# Varying a nanobody against a Spirochaetales stress responsive protein

The target is a stress responsive protein from Spirochaetales: MISHNVFFELKNDSEEAVSKLISECHKYLKPIEGIIYFIAGSMHEEHDRDVNVRDYHVATHVTFRNQEAHDKYQIHPLHNEFAERNKDNWKSVRVFDWLPDYNC

The starting binder is a nanobody, numbered sequentially along its chain: QVQLQESGGGLVQPGGSLRLSCAASGDISKFLNEGWYRQSPGKQRELVATIWFYGYPYHVYSVKGRFTISRENAKNAWYLQMNSLKPEDTGVYYCHAVITASRESWGQGTQVTVSS

A model of the two together, with the target as the first chain:
């Protein structure tokens, strides 16, 4: 199992732009096969301790069953369309991939 | 129409190294994604490595730590450094680009052969 987390910092960070990107995540990314769990949302602005990373506006969390599902997601036509439609408003994109520890 | 041309393939002994290059006829700073695929004898073409426009390189597990994708926008080129080569790495290597969501391009392929 692989946890794939992406944090988008936007050039235009209006509530409308944030909401639009979240909607685009649901439209273009969520339907891609091989995803076990998908969630997208905005930064929680009330959490502002020094250890909180706050230089982003939208996050996605995608859990894949295995490496093959992740690889197919990366090259999927819907993933390409998501990127083409939205990239002009991305100031930075940071990715955190990690291995969930599920011992049976 | 973007044209891609691979170079750097050849015959190498196990444990050896090769560097593949892909030259593009267009401005690669505007591409969504660049990559390398390979086709081993009797198998379908498979992803080896890819790099997104925001600098996110990815390598499939079977080559991780041995192969490195890189990109040089000024030369309209990307590369695959292949170290610690194994016989199972033998195949035709294709460079690939996603220019837009509806446009992609492939190179013609370069043979890599790893044998004693």
């Amino acid at each position: 199992m692989i946890s794939h987390n992406v944090f988008f910092e936007l050039k235009n960070d209006s509530e409308e732009a944030v909401s639009k990107l979240i909607s685009e995540c649901h439209k273009y990314l969520k339907p891609i096969e091989g995803i076990i769990y998908f969630i997208a949302g905005s930064m929680h602005e009330e959490h502002d301790r020094d250890v909180n990373v706050r230089d982003y506006h939208v996050a996605t969390h995608v859990t894949f069953r295995n490496q093959e599902a992740h690889d197919k997601y990366q090259i999927h036509p819907l993933h390409n369309e998501f990127a083409e439609r939205n990239k002009d408003n991305w100031k930075s994109v940071r990715v955190f991939d990690w291995l969930p520890d599920y011992n049976c | 129409q973007v044209q891609l041309q691979e170079s750097g393939g050849g015959l190498v002994q196990p444990g050896g190294s090769l560097r593949l290059s892909c030259a593009a006829s267009g401005d690669i700073s505007k591409f969504l994604n660049e990559g390398w695929y390979r086709q081993s004898p009797g198998k379908q073409r498979e992803l080896v490595a890819t790099i997104w426009f925001y600098g996110y390189p990815y390598h499939v597990y079977s080559v991780k730590g041995r192969f490195t994708i890189s990109r040089e926008n000024a030369k309209n080129a990307w590369y695959l450094q292949m170290n610690s080569l194994k016989p199972e790495d033998t195949g035709v290597y294709y460079c690939h680009a996603v220019i837009t969501a509806s446009r992609e391009s492939w190179g013609q392929g370069t043979q890599v052969t790893v044998s004693s």

All structures here, and all judgments of whether a mutation helps or harms binding, are computed rather than measured.

## CDR2 and the target's helices

The first variant combines Tyr54→Arg and Tyr58→Phe in the binder's CDR2. Tyr54 rests on the target's Val93, while Tyr58 lies against His70 and Asp71 and hydrogen-bonds to Gln67 and Asp71. For this variant, the predicted binding affinity declines sharply. No reliable pose emerges. A charge beside a valine or the missing hydroxyl could be responsible, and the starting design remains the running best.

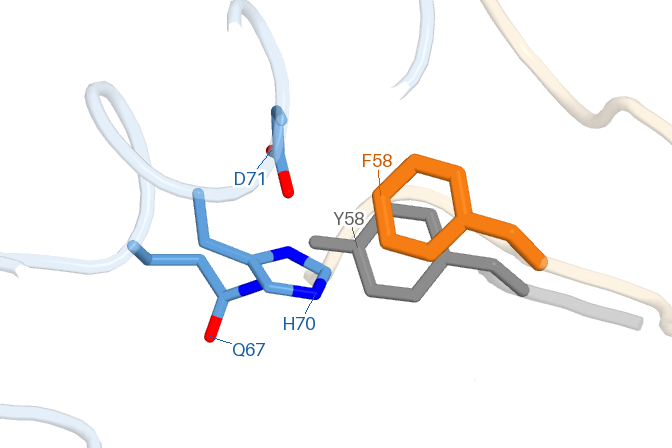
Tyr58→Phe beside Gln67, His70 and Asp71, with the old side chain gray, the new one orange and the target's residues blue. Dashes in these pictures mark polar contacts in a single prediction; the text goes by what most predictions agree on, which may be fewer bonds.

Next come Phe53→Gln and Val98→Thr. Phe53 sits against the target's Lys87 and Trp90, and Val98, in CDR3, touches Asn80. Once these mutations are made, the modelled interaction is badly undermined. The binder cannot be placed with confidence. Both mutations make a nonpolar contact more polar, which may be the cost, and neither is kept.

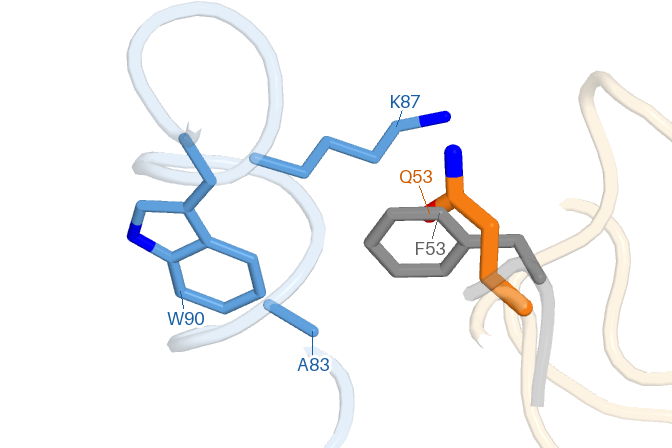
Phe53→Gln near the target's Ala83, Lys87 and Trp90.

Tyr58→Met, on its own, replaces the ring that meets the target's Gln67, His70 and Asp71. Relative to the running best, it makes the nanobody a much better predicted binder. Met58 gives up the hydrogen bonds but lies along His70, Asp71 and Gln74. The binder's Tyr56 also gains contact with the target's His4 and Gln74 and a hydrogen bond to His70. A slimmer, flexible side chain at 58 probably lets this neighbor settle in. Met58 is carried forward.

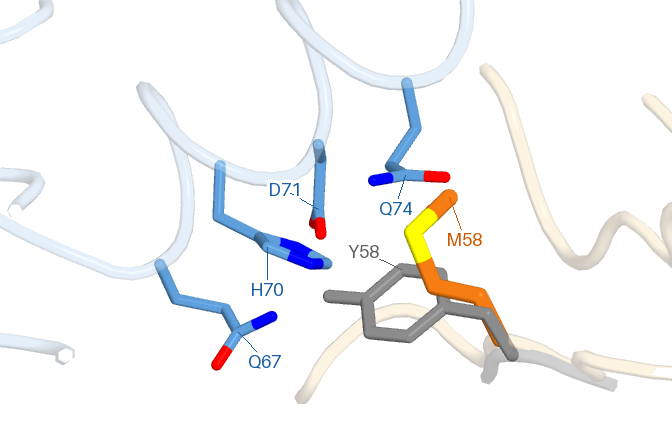
Tyr58→Met among the target's Gln67, His70, Asp71 and Gln74.

Leu32→Glu is paired with Tyr56→Trp. Leu32, in CDR1, covers the target's Ala83, Glu84 and Lys87. Tyr56 nestles among His4, His70, Gln74 and Val95, hydrogen-bonding to His70 and Asp97. For this pair, the computed affinity falls steeply, and no dependable pose is found. Glutamate may be repelled by Glu84, and tryptophan is bulkier than tyrosine and lacks its hydroxyl. Both are discarded.

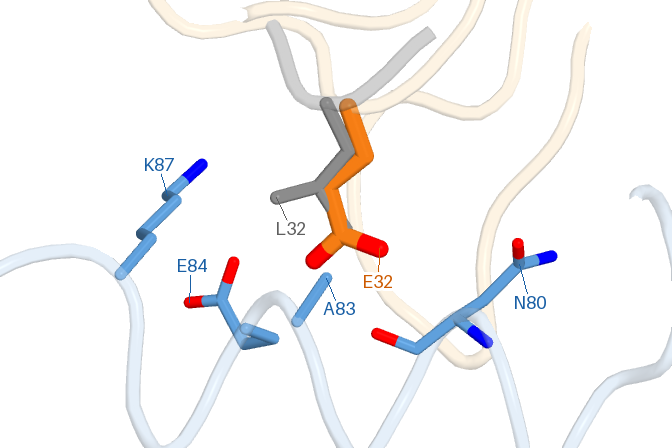
Leu32→Glu facing the target's Asn80, Ala83, Glu84 and Lys87.

Phe53→Glu puts an acid in place of the ring that touches the target's Lys87 and Trp90. Once it is made, the predicted interaction is greatly weakened. Glu53 forms a salt bridge with Lys87 but leaves Trp90, and the binder's Tyr56 loses the contacts it gained with Met58. An exposed ion pair, competing with water, seems a poor substitute for aromatic packing. Phe53 stays.

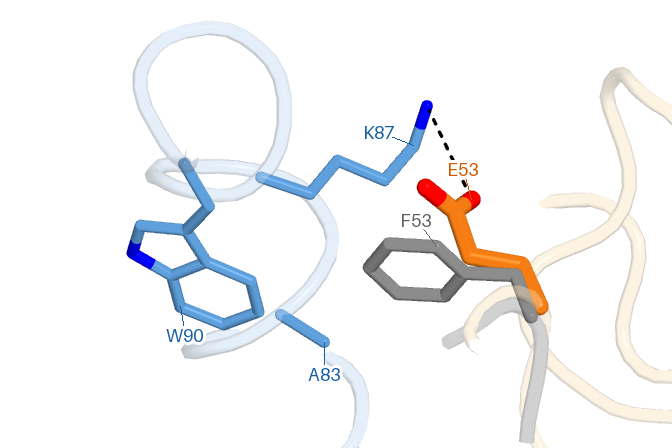
Phe53→Glu by the target's Ala83, Lys87 and Trp90.

## Around the target's Ile75 and the nearby strands

Asn33→Arg and Thr100→Gly alter positions that do little at the interface: Asn33 has no lasting contact, and Thr100 only grazes the target's Glu84. Relative to the running best, the pair yields a better predicted binder. Arg33 reaches across the target's Ile75 and hydrogen-bonds to Asn80, which the binder's Trp52 no longer touches. Gly100 still only grazes Glu84. Arginine's reach is a plausible explanation, although the mutations are not tested separately. Both join the running best.

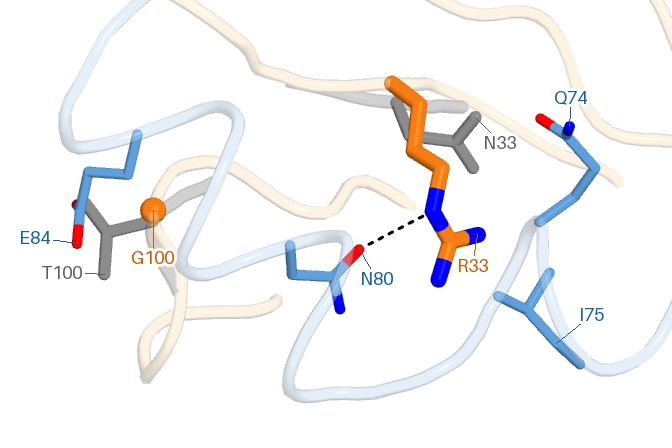
Asn33→Arg and Thr100→Gly with the target's Gln74, Ile75, Asn80 and Glu84.

The following variant carries Thr50→Asn and Tyr54→Ile. Thr50 brushes the target's Ile75, and Tyr54 leans on Val93. Its predicted affinity declines a great deal. The new residues keep those same contacts, and Arg33 adds a hydrogen bond to the Ile75 backbone, but the binder's Tyr56 loses its packing with His70 and Asp97. A subtle shift of CDR2 is possible, though the contacts explain little of so large a drop. The pair is set aside.

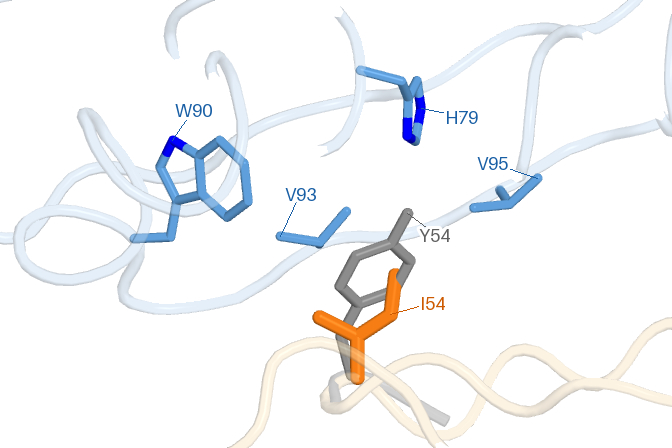
Tyr54→Ile near the target's His79, Trp90, Val93 and Val95.

Arg33→Thr and Tyr56→Asp shorten two side chains. Arg33 engages the target's Ile75 and Asn80, while Tyr56 spans His4, His70, Gln74, Val95 and Asp97. Once both are made, the modelled interaction is severely undermined. Neither replacement holds on to the target, and the binder also loses the Trp52 bond to Gln74 and the Tyr54 contact with Val93. Both are probably too short, and Asp56 may be repelled by Asp97. The running best is unchanged.

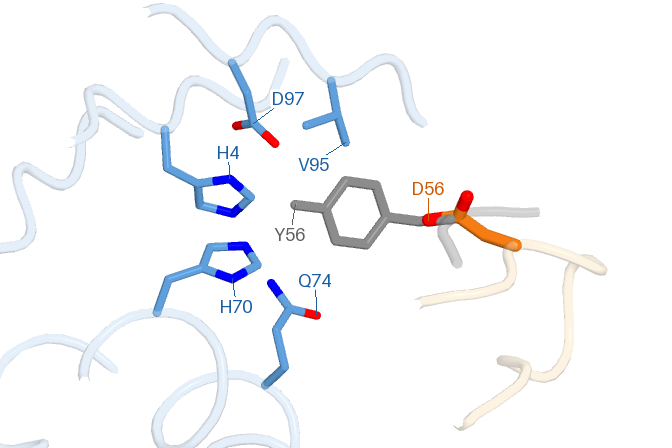
Tyr56→Asp with the target's His4, His70, Gln74, Val95 and Asp97.

## The target's helical face, from His70 to Lys87

Trp52→Tyr is combined with Met58→His. Trp52 hydrogen-bonds to the target's Gln74 and rests against His79 and Ala83, and Met58 lines His70, Asp71 and Gln74. Relative to the running best, this is a far poorer predicted binder. Tyr52 now touches and hydrogen-bonds to His79 alone, His58 does likewise with Asp71, and Tyr56 loses its packing against Asp97. The new bonds apparently cannot repay the narrower coverage, and neither mutation is kept.

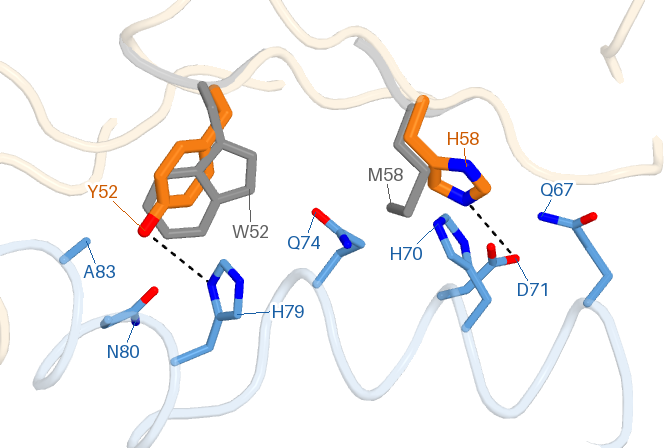
Trp52→Tyr and Met58→His along the target's His70, Asp71, Gln74, His79 and Ala83.

Trp52→Gln removes the indole that links the target's Gln74, His79 and Ala83, with no accompanying change. For this variant, the computed affinity declines. Gln52 hydrogen-bonds to both the side chain and the backbone of Gln74 but no longer covers His79 or Ala83. This suggests that tryptophan's broad surface matters beyond its hydrogen bond, and Trp52 is retained.

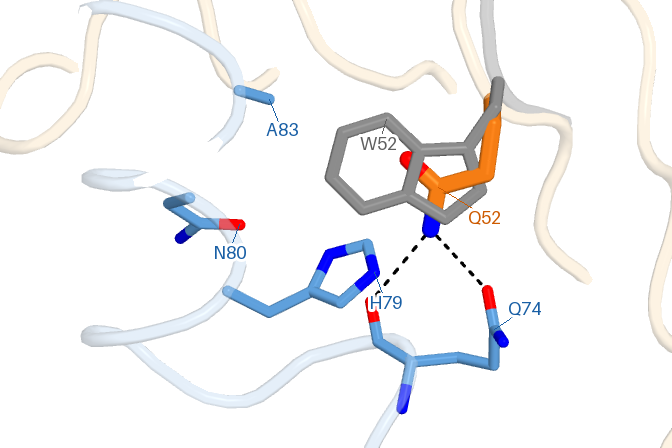
Trp52→Gln beside the target's Gln74, His79, Asn80 and Ala83.

Phe31→Leu and Gly100→Pro change residues that only skim the target, at Lys87 and Glu84 respectively. Once they are made, the predicted interaction suffers greatly. Leu31 makes no persistent contact, and Pro100 still skims Glu84. The binder's Ser102 gains hydrogen bonds to Glu84 and Trp52 regains Asn80, but Leu32 slips off Asn80 and Ala83, and Ala101 off Asn80. Rigid proline or the smaller leucine may reshape the loops, so even marginal positions could matter. Both are dropped.

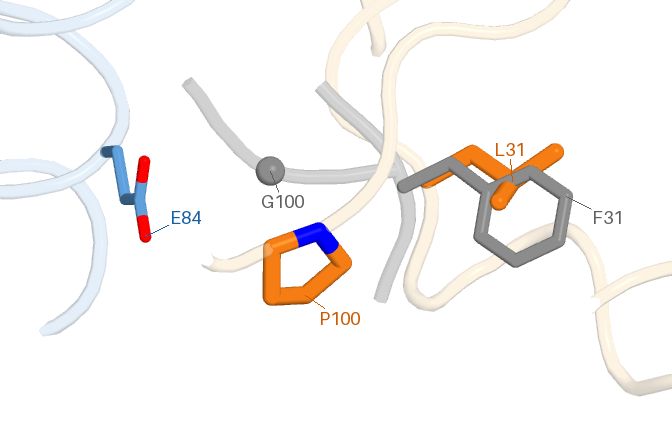
Gly100→Pro and Phe31→Leu, shown with the target's Glu84.

Leu32→Lys comes with Met58→Ile. Leu32 now covers the target's Asn80, Ala83, Glu84 and Lys87, and Met58 still lines His70, Asp71 and Gln74. Relative to the running best, the nanobody becomes a much poorer predicted binder, with no trustworthy pose. Lysine may be repelled by Lys87, or branched isoleucine may fit where methionine lay only awkwardly. Variants with either charge at 32 have now fared badly, though each had a second mutation. Leu32 and Met58 remain.

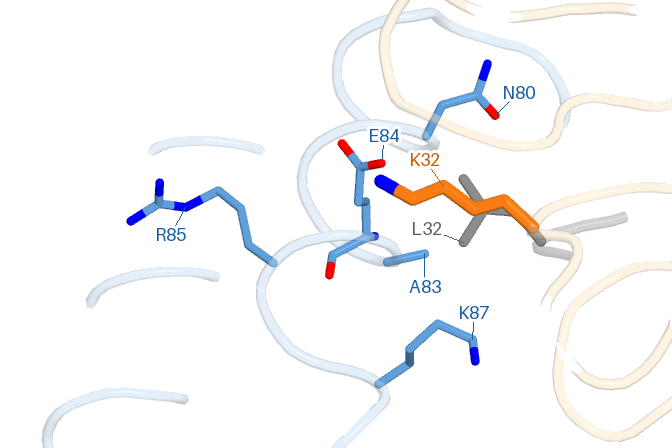
Leu32→Lys, laid onto the earlier design's pose, near the target's Asn80, Ala83, Glu84, Arg85 and Lys87.

Arg33→Tyr and Met58→Tyr replace the arginine at the target's Ile75 and Asn80 and the methionine at His70, Asp71 and Gln74. For this variant, the predicted affinity goes down. Tyr33 touches Ile75 and Asn80 without a hydrogen bond, while Tyr58 touches and bonds to Asp71 alone. The result agrees with the earlier preference for methionine over tyrosine at 58, but position 33 may share the cost. Neither mutation is adopted.

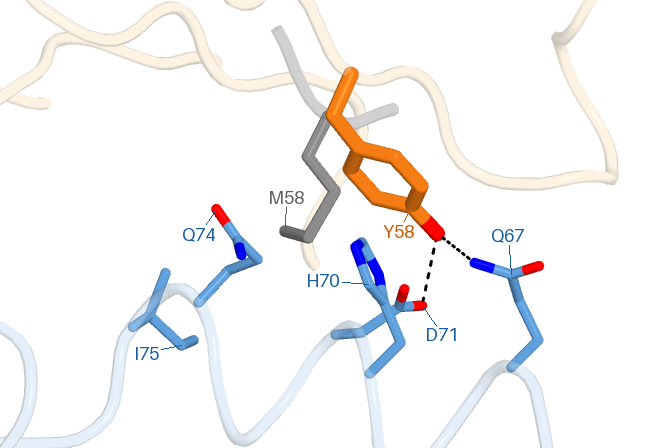
Met58→Tyr among the target's Gln67, His70, Asp71, Gln74 and Ile75.

## The aromatic side chains of CDR2

Phe53→Trp enlarges the ring that meets the target's Lys87 and Trp90. Once it is made, the modelled interaction is strongly undermined. Trp53 keeps both contacts and adds Ala83, but its neighbors pay: the binder's Trp52 leaves Ala83, Tyr54 leaves Val93, and Arg33 loses its bond to Asn80. The larger ring probably pushes them out of position, so being aromatic is not enough here. Phe53 is kept.

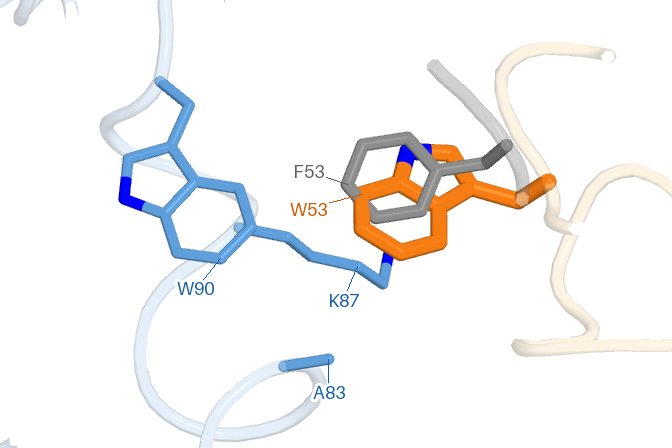
Phe53→Trp against the target's Ala83, Lys87 and Trp90.

Phe53→Leu and Tyr56→Phe are chemically conservative. Phe53 touches the target's Lys87 and Trp90, and Tyr56 sits between helix and strands, hydrogen-bonded to His70 and Asp97. Relative to the running best, they give a far weaker predicted binder. Leu53 keeps only Lys87, and Phe56 leaves its site for Val93. The binder's Trp52 trades Ala83 for Asn80, and Arg33 loses its Asn80 bond. The tyrosine hydroxyl may be what locates the ring, though Leu53 could also contribute. Neither is carried forward.

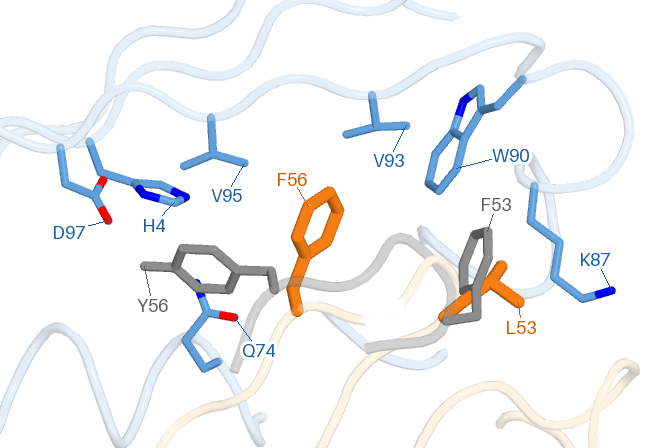
Tyr56→Phe and Phe53→Leu with the target's His4, Gln74, Lys87, Trp90, Val93, Val95 and Asp97.

Trp52→Thr and Tyr56→Thr remove the rings flanking the target's Gln74, one extending to His79 and Ala83, the other to His4, His70, Val95 and Asp97. For this variant, the computed affinity drops steeply. Thr52 scarcely reaches Gln74, and Thr56 has no stable partner. The binder's Phe53 moves from Lys87 to His79 and Ala83, Tyr54 picks up Val6, and Ala101 loses Asn80. The loop seems to rearrange around gaps that threonine cannot fill. The running best stands.

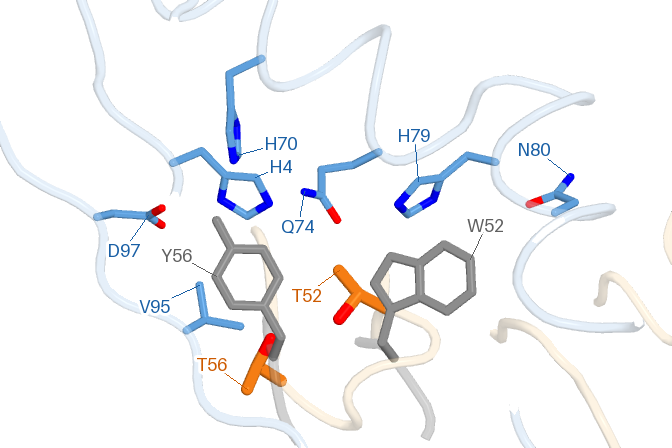
Tyr56→Thr and Trp52→Thr near the target's His4, His70, Gln74, His79, Asn80, Val95 and Asp97.

## The target's polar and acidic helix residues

Arg33→Lys is paired with Gly100→Arg. Arg33 crosses the target's Ile75 to bond with Asn80, and Gly100 lies at the fringe of Glu84. Once both are made, the predicted interaction is much weakened. Lys33 bonds to Asn80 and the Gln74 backbone but leaves Ile75, and Arg100 forms a salt bridge with Glu84. Meanwhile the binder's Leu32 loses Asn80, and Tyr56 loses its packing with His70 and Asp97. Lost packing appears to outweigh the polar gains, and both mutations are discarded.

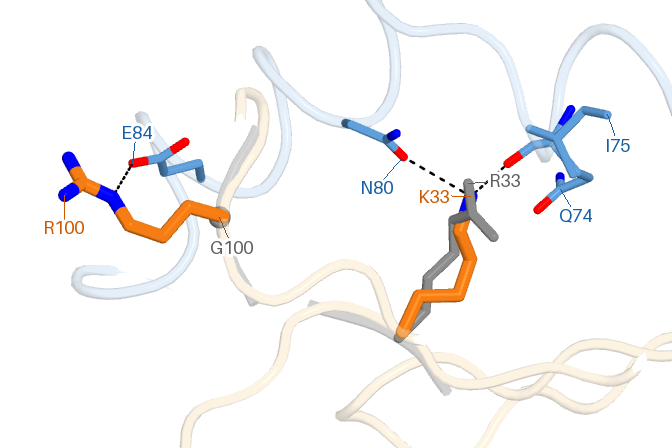
Arg33→Lys and Gly100→Arg with the target's Gln74, Ile75, Asn80 and Glu84.

Met58→Asn and Ser102→Arg change the methionine lying along the target's His70, Asp71 and Gln74 and a CDR3 serine with no regular contact. Relative to the running best, they make the nanobody a better predicted binder. Asn58 hydrogen-bonds to Gln67, His70 and Asp71 while staying against His70 and Gln74, and Arg102 forms a salt bridge with Glu81. The binder's Arg33 also bonds to the Gln74 backbone, and the backbone of its His59 to Gln67. These polar links come with little loss of packing, which may explain the gain, though neither mutation can be credited alone. Both are kept.

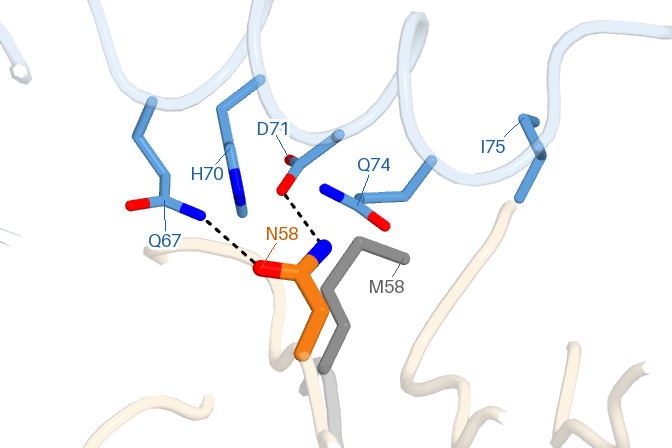
Met58→Asn among the target's Gln67, His70, Asp71, Gln74 and Ile75.

## What the target wants from a binder

The best design overall carries Asn33→Arg, Tyr58→Asn, Thr100→Gly and Ser102→Arg. It has a confidently modelled interface and is predicted to bind far better than the start.

Its sequence is: QVQLQESGGGLVQPGGSLRLSCAASGDISKFLREGWYRQSPGKQRELVATIWFYGYPNHVYSVKGRFTISRENAKNAWYLQMNSLKPEDTGVYYCHAVIGARRESWGQGTQVTVSS

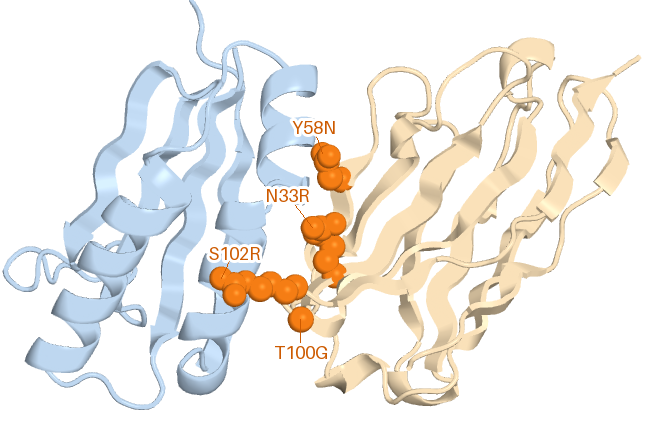
The final complex, with the target pale blue, the binder pale orange and the side chains that differ from the start as orange spheres.

The predictions favor keeping the aromatic core of CDR2. Trp52 offers a broad surface to the target's His79 and Ala83 and a hydrogen bond to Gln74. Phenylalanine at 53 suits Lys87 and Trp90 better than either glutamate or tryptophan. Tyr54 covers Val93, and Tyr56 fills the site between helix and strands while bonding to His70 and Asp97, although these two tyrosines are only ever changed alongside other mutations.

Around that core, the predictions favor a non-aromatic, fairly slim side chain at 58: methionine, or asparagine with its bonds to the target's Gln67, His70 and Asp71. The best design also has a nonpolar Leu32 over the helix from Asn80 to Lys87, a long Arg33 reaching Ile75 and Asn80, a small Gly100, and Arg102 opposite Glu81. The binder's Ala101 adds contact with Asn80, Glu81 and Glu84, while framework residues Leu47 and Lys64 meet Ile75 and Gln67 respectively.

The predictions disfavor shrinking or enlarging the core rings and, less certainly, a charge at 32 or proline or arginine at 100. New salt bridges and hydrogen bonds are favored here when the surrounding packing survives, especially that of Tyr56.